Interviewer: The target is a transposase: MTIKSRRKHSAAFKAKIALEAVCGERTVAELAQQYEVHLSQIADWKRLLLERATDVFGAPSAPTTPTVDLKELHAKIGQLTLEKDFLQAALSKAELLSVGR

The starting design is an 88-residue minibinder: SMSPIERLKIIVKNSREFRKRMKKAGEKEIAKEVQAYIDLLEKIIKLLEAIEKEDDEKKIERLRREALKNVKEAIKVLDKIIEALMAL

How does it sit?

Designer: Its three helices lie against a helical stretch of the target. Helix 3 follows the target's Leu73, Ile77, Leu80, Leu87 and Leu91, helix 1 covers target Phe86, and Tyr37 on helix 2 hydrogen-bonds to target Glu83. Every structure and binding outcome here is computed, not measured. Each step alters the template, our best design so far.

Interviewer: Binder Ile11 touches target Glu83 and Phe86, and Leu68 touches target Leu91. In the model, do Ile11Met and Leu68Met tighten or loosen the complex?

Designer: They tighten the modelled complex and enter the template. Both keep their contacts, while Met11 adds target Leu87 and Met68 adds target Ala94. Methionine's flexible reach probably helps.

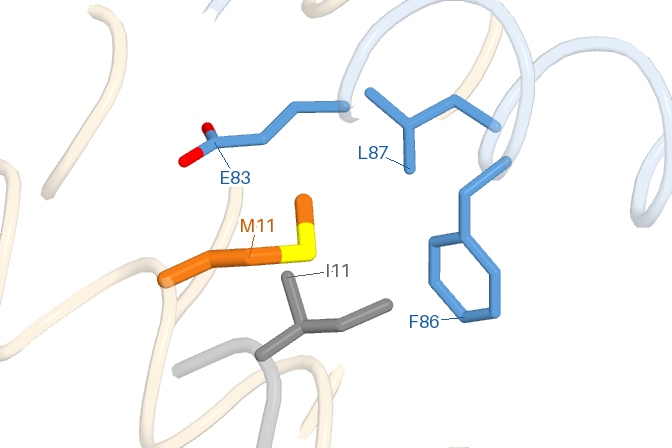
Ile11Met beside target Glu83, Phe86 and Leu87, with the old side chain gray, the new orange and target residues blue. Each close-up shows one of several predicted models, with close polar atoms joined by dashes; the text goes by what most predictions agree on, which may be fewer bonds.

Interviewer: Ala25 grazes target Pro66 and Val68, Ile82 meets target Leu80, and Ala87 has no steady partner. With Ala25Leu, Ile82Tyr and Ala87Phe: gain, loss or no real change?

Designer: A predicted loss. Leu25 meets target Val68, and Tyr82 hydrogen-bonds to target Leu80 and Thr81. But the binder shifts, perhaps to accommodate tyrosine's ring, and its Leu78 and Asp79 lose some packing.

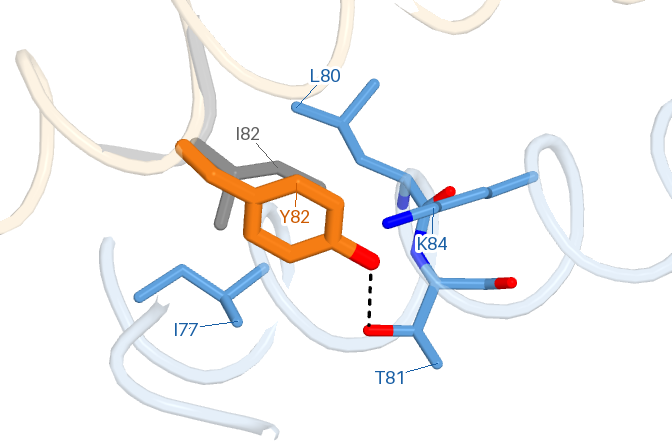
Ile82Tyr near target Ile77, Leu80, Thr81 and Lys84, with the old binder overlaid on the new pose.

Interviewer: Ser15 brushes target Glu83, and Ala74 brushes target Leu87. Tighter or looser after Ser15Lys and Ala74Met?

Designer: Far looser in the prediction, with no reliable placement of the binder. One or both sites may lack room for a long side chain.

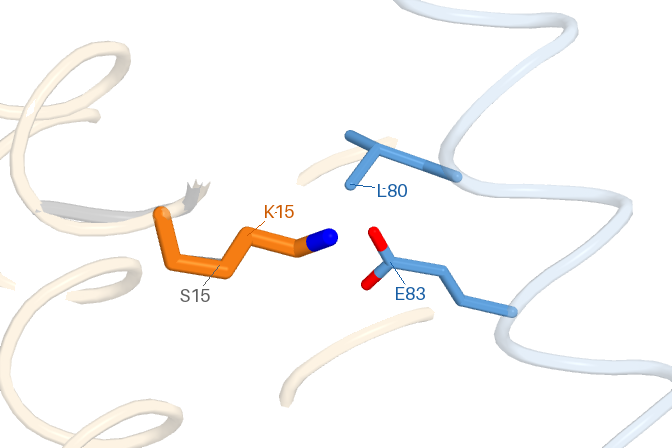
Ser15Lys overlaid on the earlier pose, near target Leu80 and Glu83.

Interviewer: Met11 contacts target Glu83, Phe86 and Leu87; Lys72, target Leu91; and Leu85, target Leu73 and Ile77. Suppose Met11Leu, Lys72His and Leu85His are introduced. What happens?

Designer: Predicted binding weakens sharply, and the arrangement becomes uncertain. Polar histidine may suit Leu85's greasy patch poorly, though any of these replacements could be responsible.

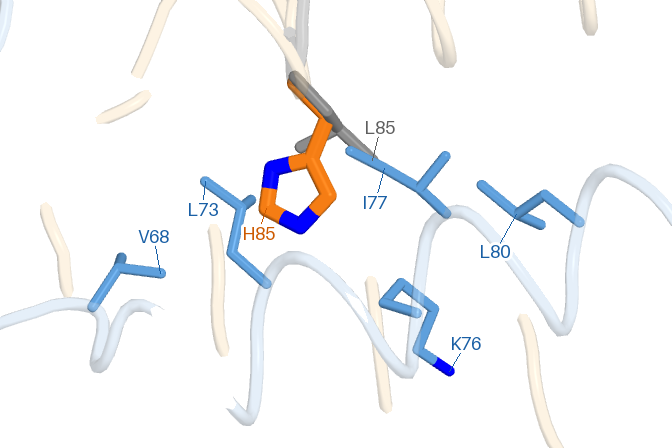
Leu85His overlaid on the earlier pose, near target Leu73, Lys76 and Ile77.

Interviewer: Arg7 rests on target Phe86 and Lys24 on target Pro66, while loop residue Glu27 has no steady partner. Do Arg7Lys, Lys24Arg and Glu27Asp reduce binding?

Designer: No, predicted binding holds, and the template stays. Lys7 keeps its contact, while Arg24 lets go. Preserving every charge may limit the disturbance.

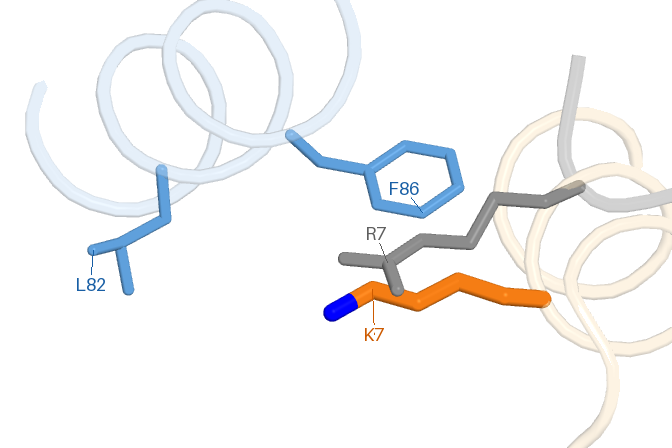
Arg7Lys beside target Leu82 and Phe86.

Interviewer: Arg7 still meets target Phe86, and Arg64 lacks a lasting contact. Would Arg7Tyr with Arg64Gln beat the template?

Designer: Probably not; they're predicted to be even. The binder shifts, but Tyr7 still covers target Phe86. Apparently a ring or a long carbon stem serves there.

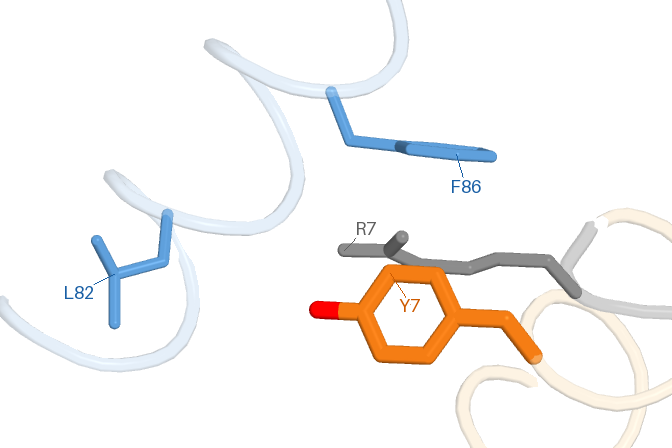
Arg7Tyr beside target Leu82 and Phe86.

Interviewer: Lys24 touches target Pro66. Leu78 nestles among target Leu80, Glu83 and Lys84, and Asp79 forms a salt bridge with that lysine. Do Lys24Leu, Leu78Phe and Asp79Glu tighten or loosen the complex?

Designer: They loosen the modelled complex greatly, leaving no trustworthy arrangement. Phenylalanine might crowd the interface's centre, or the longer glutamate might misalign the bridge.

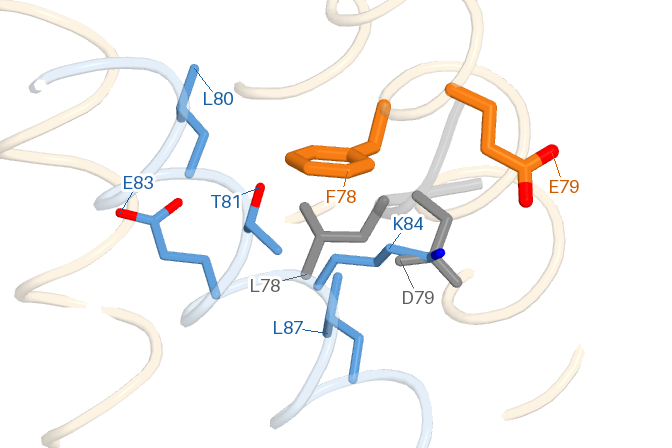
Leu78Phe and Asp79Glu near target Leu80, Glu83 and Lys84.

Interviewer: Leu48 on helix 2 makes no steady target contact, and Val71 touches target Leu87. Say we introduce Leu48Phe and Val71Ile. Gain, loss or neither?

Designer: A predicted gain, and both join the template. Ile71, one carbon larger, also reaches target Leu91. Binder Pro4, Leu41 and Glu61 pick up target Phe86, Leu87 and Ser98, respectively. Phe48 stays off the interface but could help by adjusting the helical bundle.

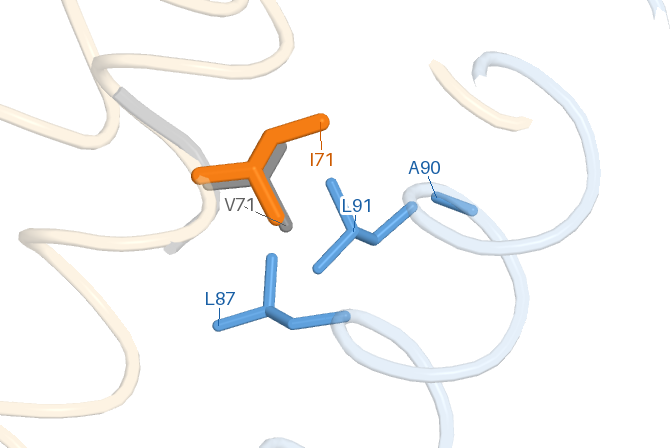
Val71Ile near target Leu87, Ala90 and Leu91, with the old binder overlaid on the new pose.

Interviewer: Ala84 has no regular partner, and Leu85 lies against target Leu73 and Ile77. Tighter or looser after Ala84Asn and Leu85Phe?

Designer: Looser, the model says. Phe85 adds target Lys76, but binder Leu88 loses target Leu73. The ring may displace the binder's tip, or asparagine may destabilize the helix.

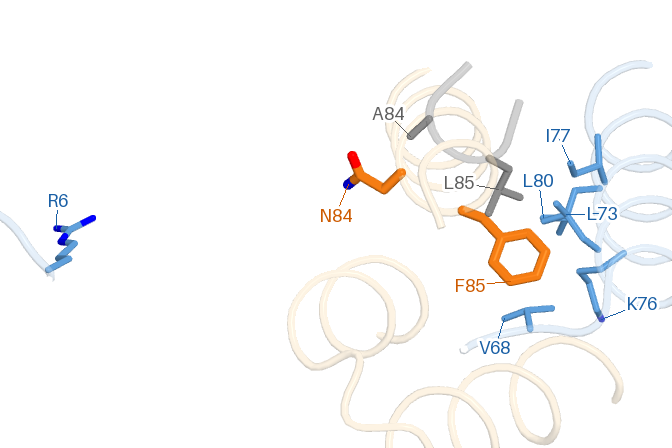
Leu85Phe and Ala84Asn near target Leu73, Lys76 and Ile77.

Interviewer: Pro4 touches target Phe86, Ala25 skims target Pro66 and Val68, and Arg65 just reaches target Ser98. What would Pro4Glu, Ala25Val and Arg65Gln do?

Designer: Binding is predicted to improve, making this the template. Glu4 adds a salt bridge to target Lys93, Val25 settles on target Pro66, and Gln65 hydrogen-bonds to target Ser98. The polar pairs plausibly secure the interface's edge, though neither is tested alone.

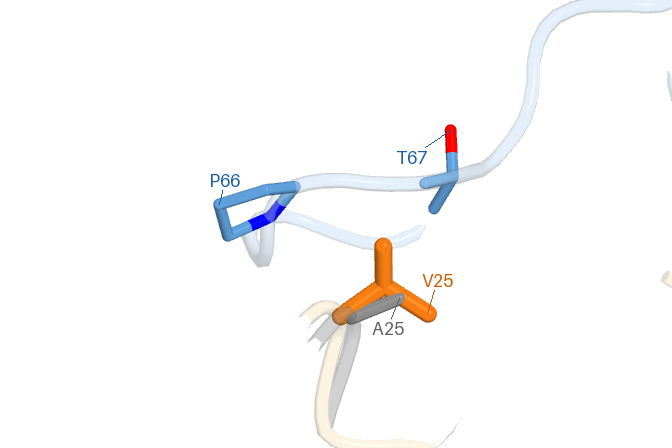
Ala25Val near target Pro66 and Thr67, with the old binder overlaid on the new pose.

Interviewer: Phe18 leans on target Lys76, and Val25 on target Pro66. Do Phe18His and Val25Ala reduce binding?

Designer: No, modelled binding holds, and the template is unchanged. His18 keeps the lysine contact, and Ala25 meets target Thr67. Valine therefore seems dispensable.

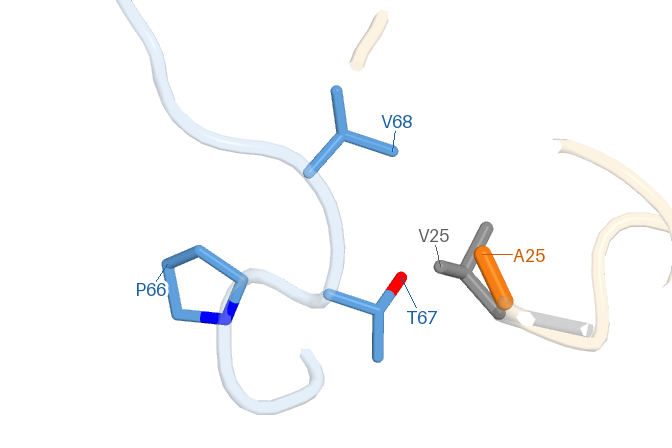
Val25Ala beside target Pro66, Thr67 and Val68.

Interviewer: Ala74 grazes target Leu87, and Leu78 contacts target Leu80, Glu83 and Lys84. Would Ala74Glu with Leu78Met beat the template?

Designer: Probably not; it falls short in the prediction. Both new residues press on target Leu87, but binder Tyr37 and Leu41 lose it, and Asp79 loses packing against target Lys84. Placing a charge beside leucine may also cost something.

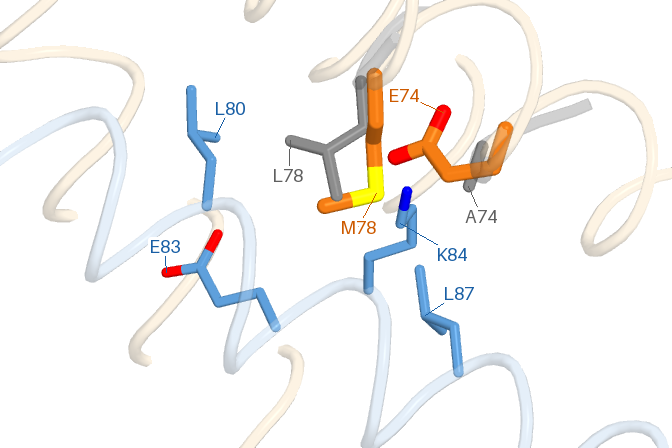
Leu78Met and Ala74Glu near target Leu80, Glu83, Lys84 and Leu87.

Interviewer: Leu8 touches target Phe86, Phe18 touches target Lys76, and Glu61 hydrogen-bonds to target Ser98. Do Leu8Phe, Phe18Met and Glu61Leu tighten or loosen the complex?

Designer: Neither in the model, so the template stands. Phe8 adds target Leu87 and Met18 adds target Leu80, but Leu61 loses the hydrogen bond, and some packing disappears elsewhere. These effects may cancel.

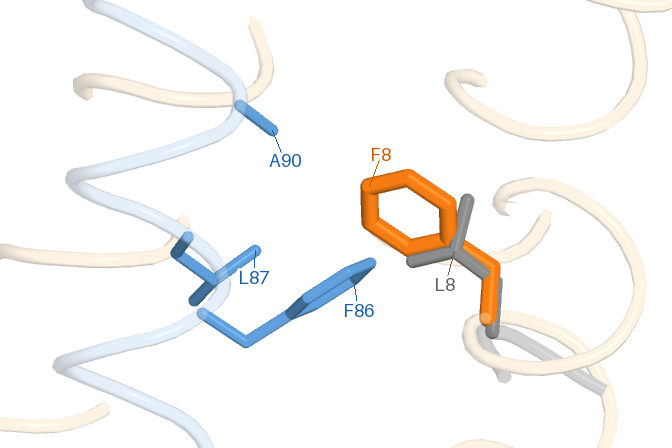
Leu8Phe beside target Phe86, Leu87 and Ala90.

Interviewer: Ser15 skims target Glu83, Glu61 bonds to target Ser98, and Leu78 meets target Leu80, Glu83 and Lys84. Gain, loss or no change with Ser15Gly, Glu61Asn and Leu78Ile?

Designer: No real predicted change, so none is kept. Gly15 and Asn61 disengage, and Ile78 retains only target Lys84. Binder Asn14 and Ile81 may compensate by reaching target Gln79 and Leu80.

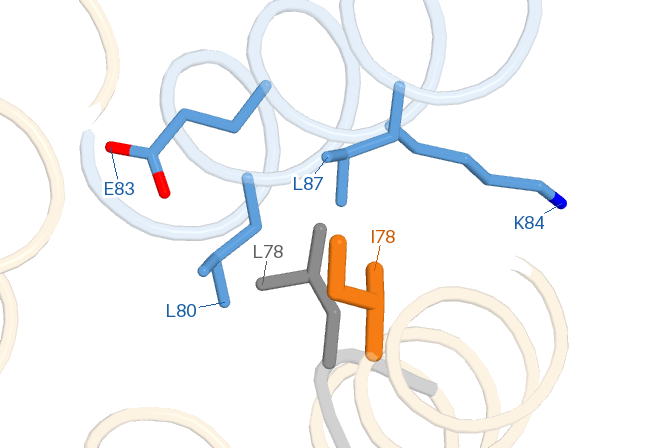
Leu78Ile near target Leu80, Glu83, Lys84 and Leu87.

Interviewer: Phe18 meets target Lys76, Gln65 bonds to target Ser98, and Ile71 covers target Leu87, Ala90 and Leu91. Tighter or looser after Phe18Arg, Gln65Asn and Ile71Val?

Designer: Much looser, as computed. Arg18 hydrogen-bonds to target Gln79, but Val71 loses target Ala90, and the hydrogen bonds to target Ser98 vanish. Shorter side chains may leave gaps, though arginine could contribute too.

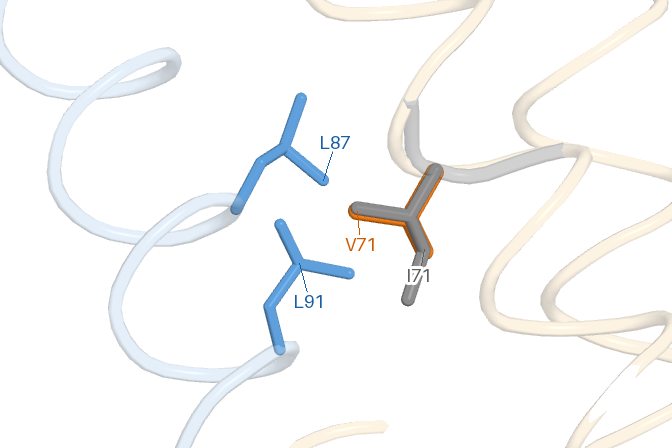
Ile71Val near target Leu87 and Leu91, with the old binder overlaid on the new pose.

Interviewer: Glu4 and Leu8 both touch target Phe86, and Glu4 pairs with target Lys93. Suppose we introduce Glu4His and Leu8Ala. What follows?

Designer: Little change in predicted binding, and the template remains. His4 keeps the ring contact without the salt bridge, and Ala8 scarcely reaches it. The contacts don't explain this tolerance.

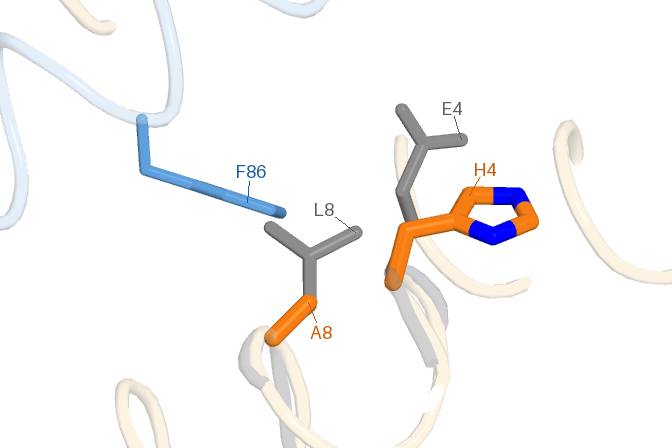
Glu4His and Leu8Ala near target Phe86, with the old binder overlaid on the new pose.

Interviewer: Which design comes out best?

Designer: The one carrying Pro4Glu, Ile11Met, Ala25Val, Leu48Phe, Arg65Gln, Leu68Met and Val71Ile, predicted to bind far better than the start, with a confidently modelled interface: SMSEIERLKIMVKNSREFRKRMKKVGEKEIAKEVQAYIDLLEKIIKLFEAIEKEDDEKKIERLRQEAMKNIKEAIKVLDKIIEALMAL

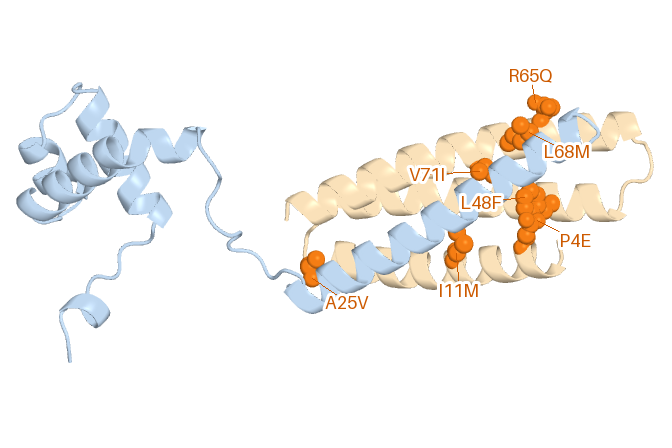
The final complex, with the target pale blue, the binder pale orange and changed side chains as orange spheres.

Interviewer: What does this target want from a binder?

Designer: The predictions favor nonaromatic, hydrophobic side chains along its leucine-rich face: binder Met11, Met68, Ile71, Ile75, Leu78, Ile82 and Leu85. Around these, binder Arg21 and Asp79 form salt bridges with target Glu72 and Lys84, while Tyr37 and Gln65 supply hydrogen bonds. Binder positions 4, 7, 8 and 61 look tolerant, and 18 accepts histidine or methionine.

They disfavor aromatic rings at binder positions 78, 82 and 85, long side chains at 15 and 74, and shortening 65 and 71 alongside arginine at 18. Since every step combines replacements, each of these preferences is an inference.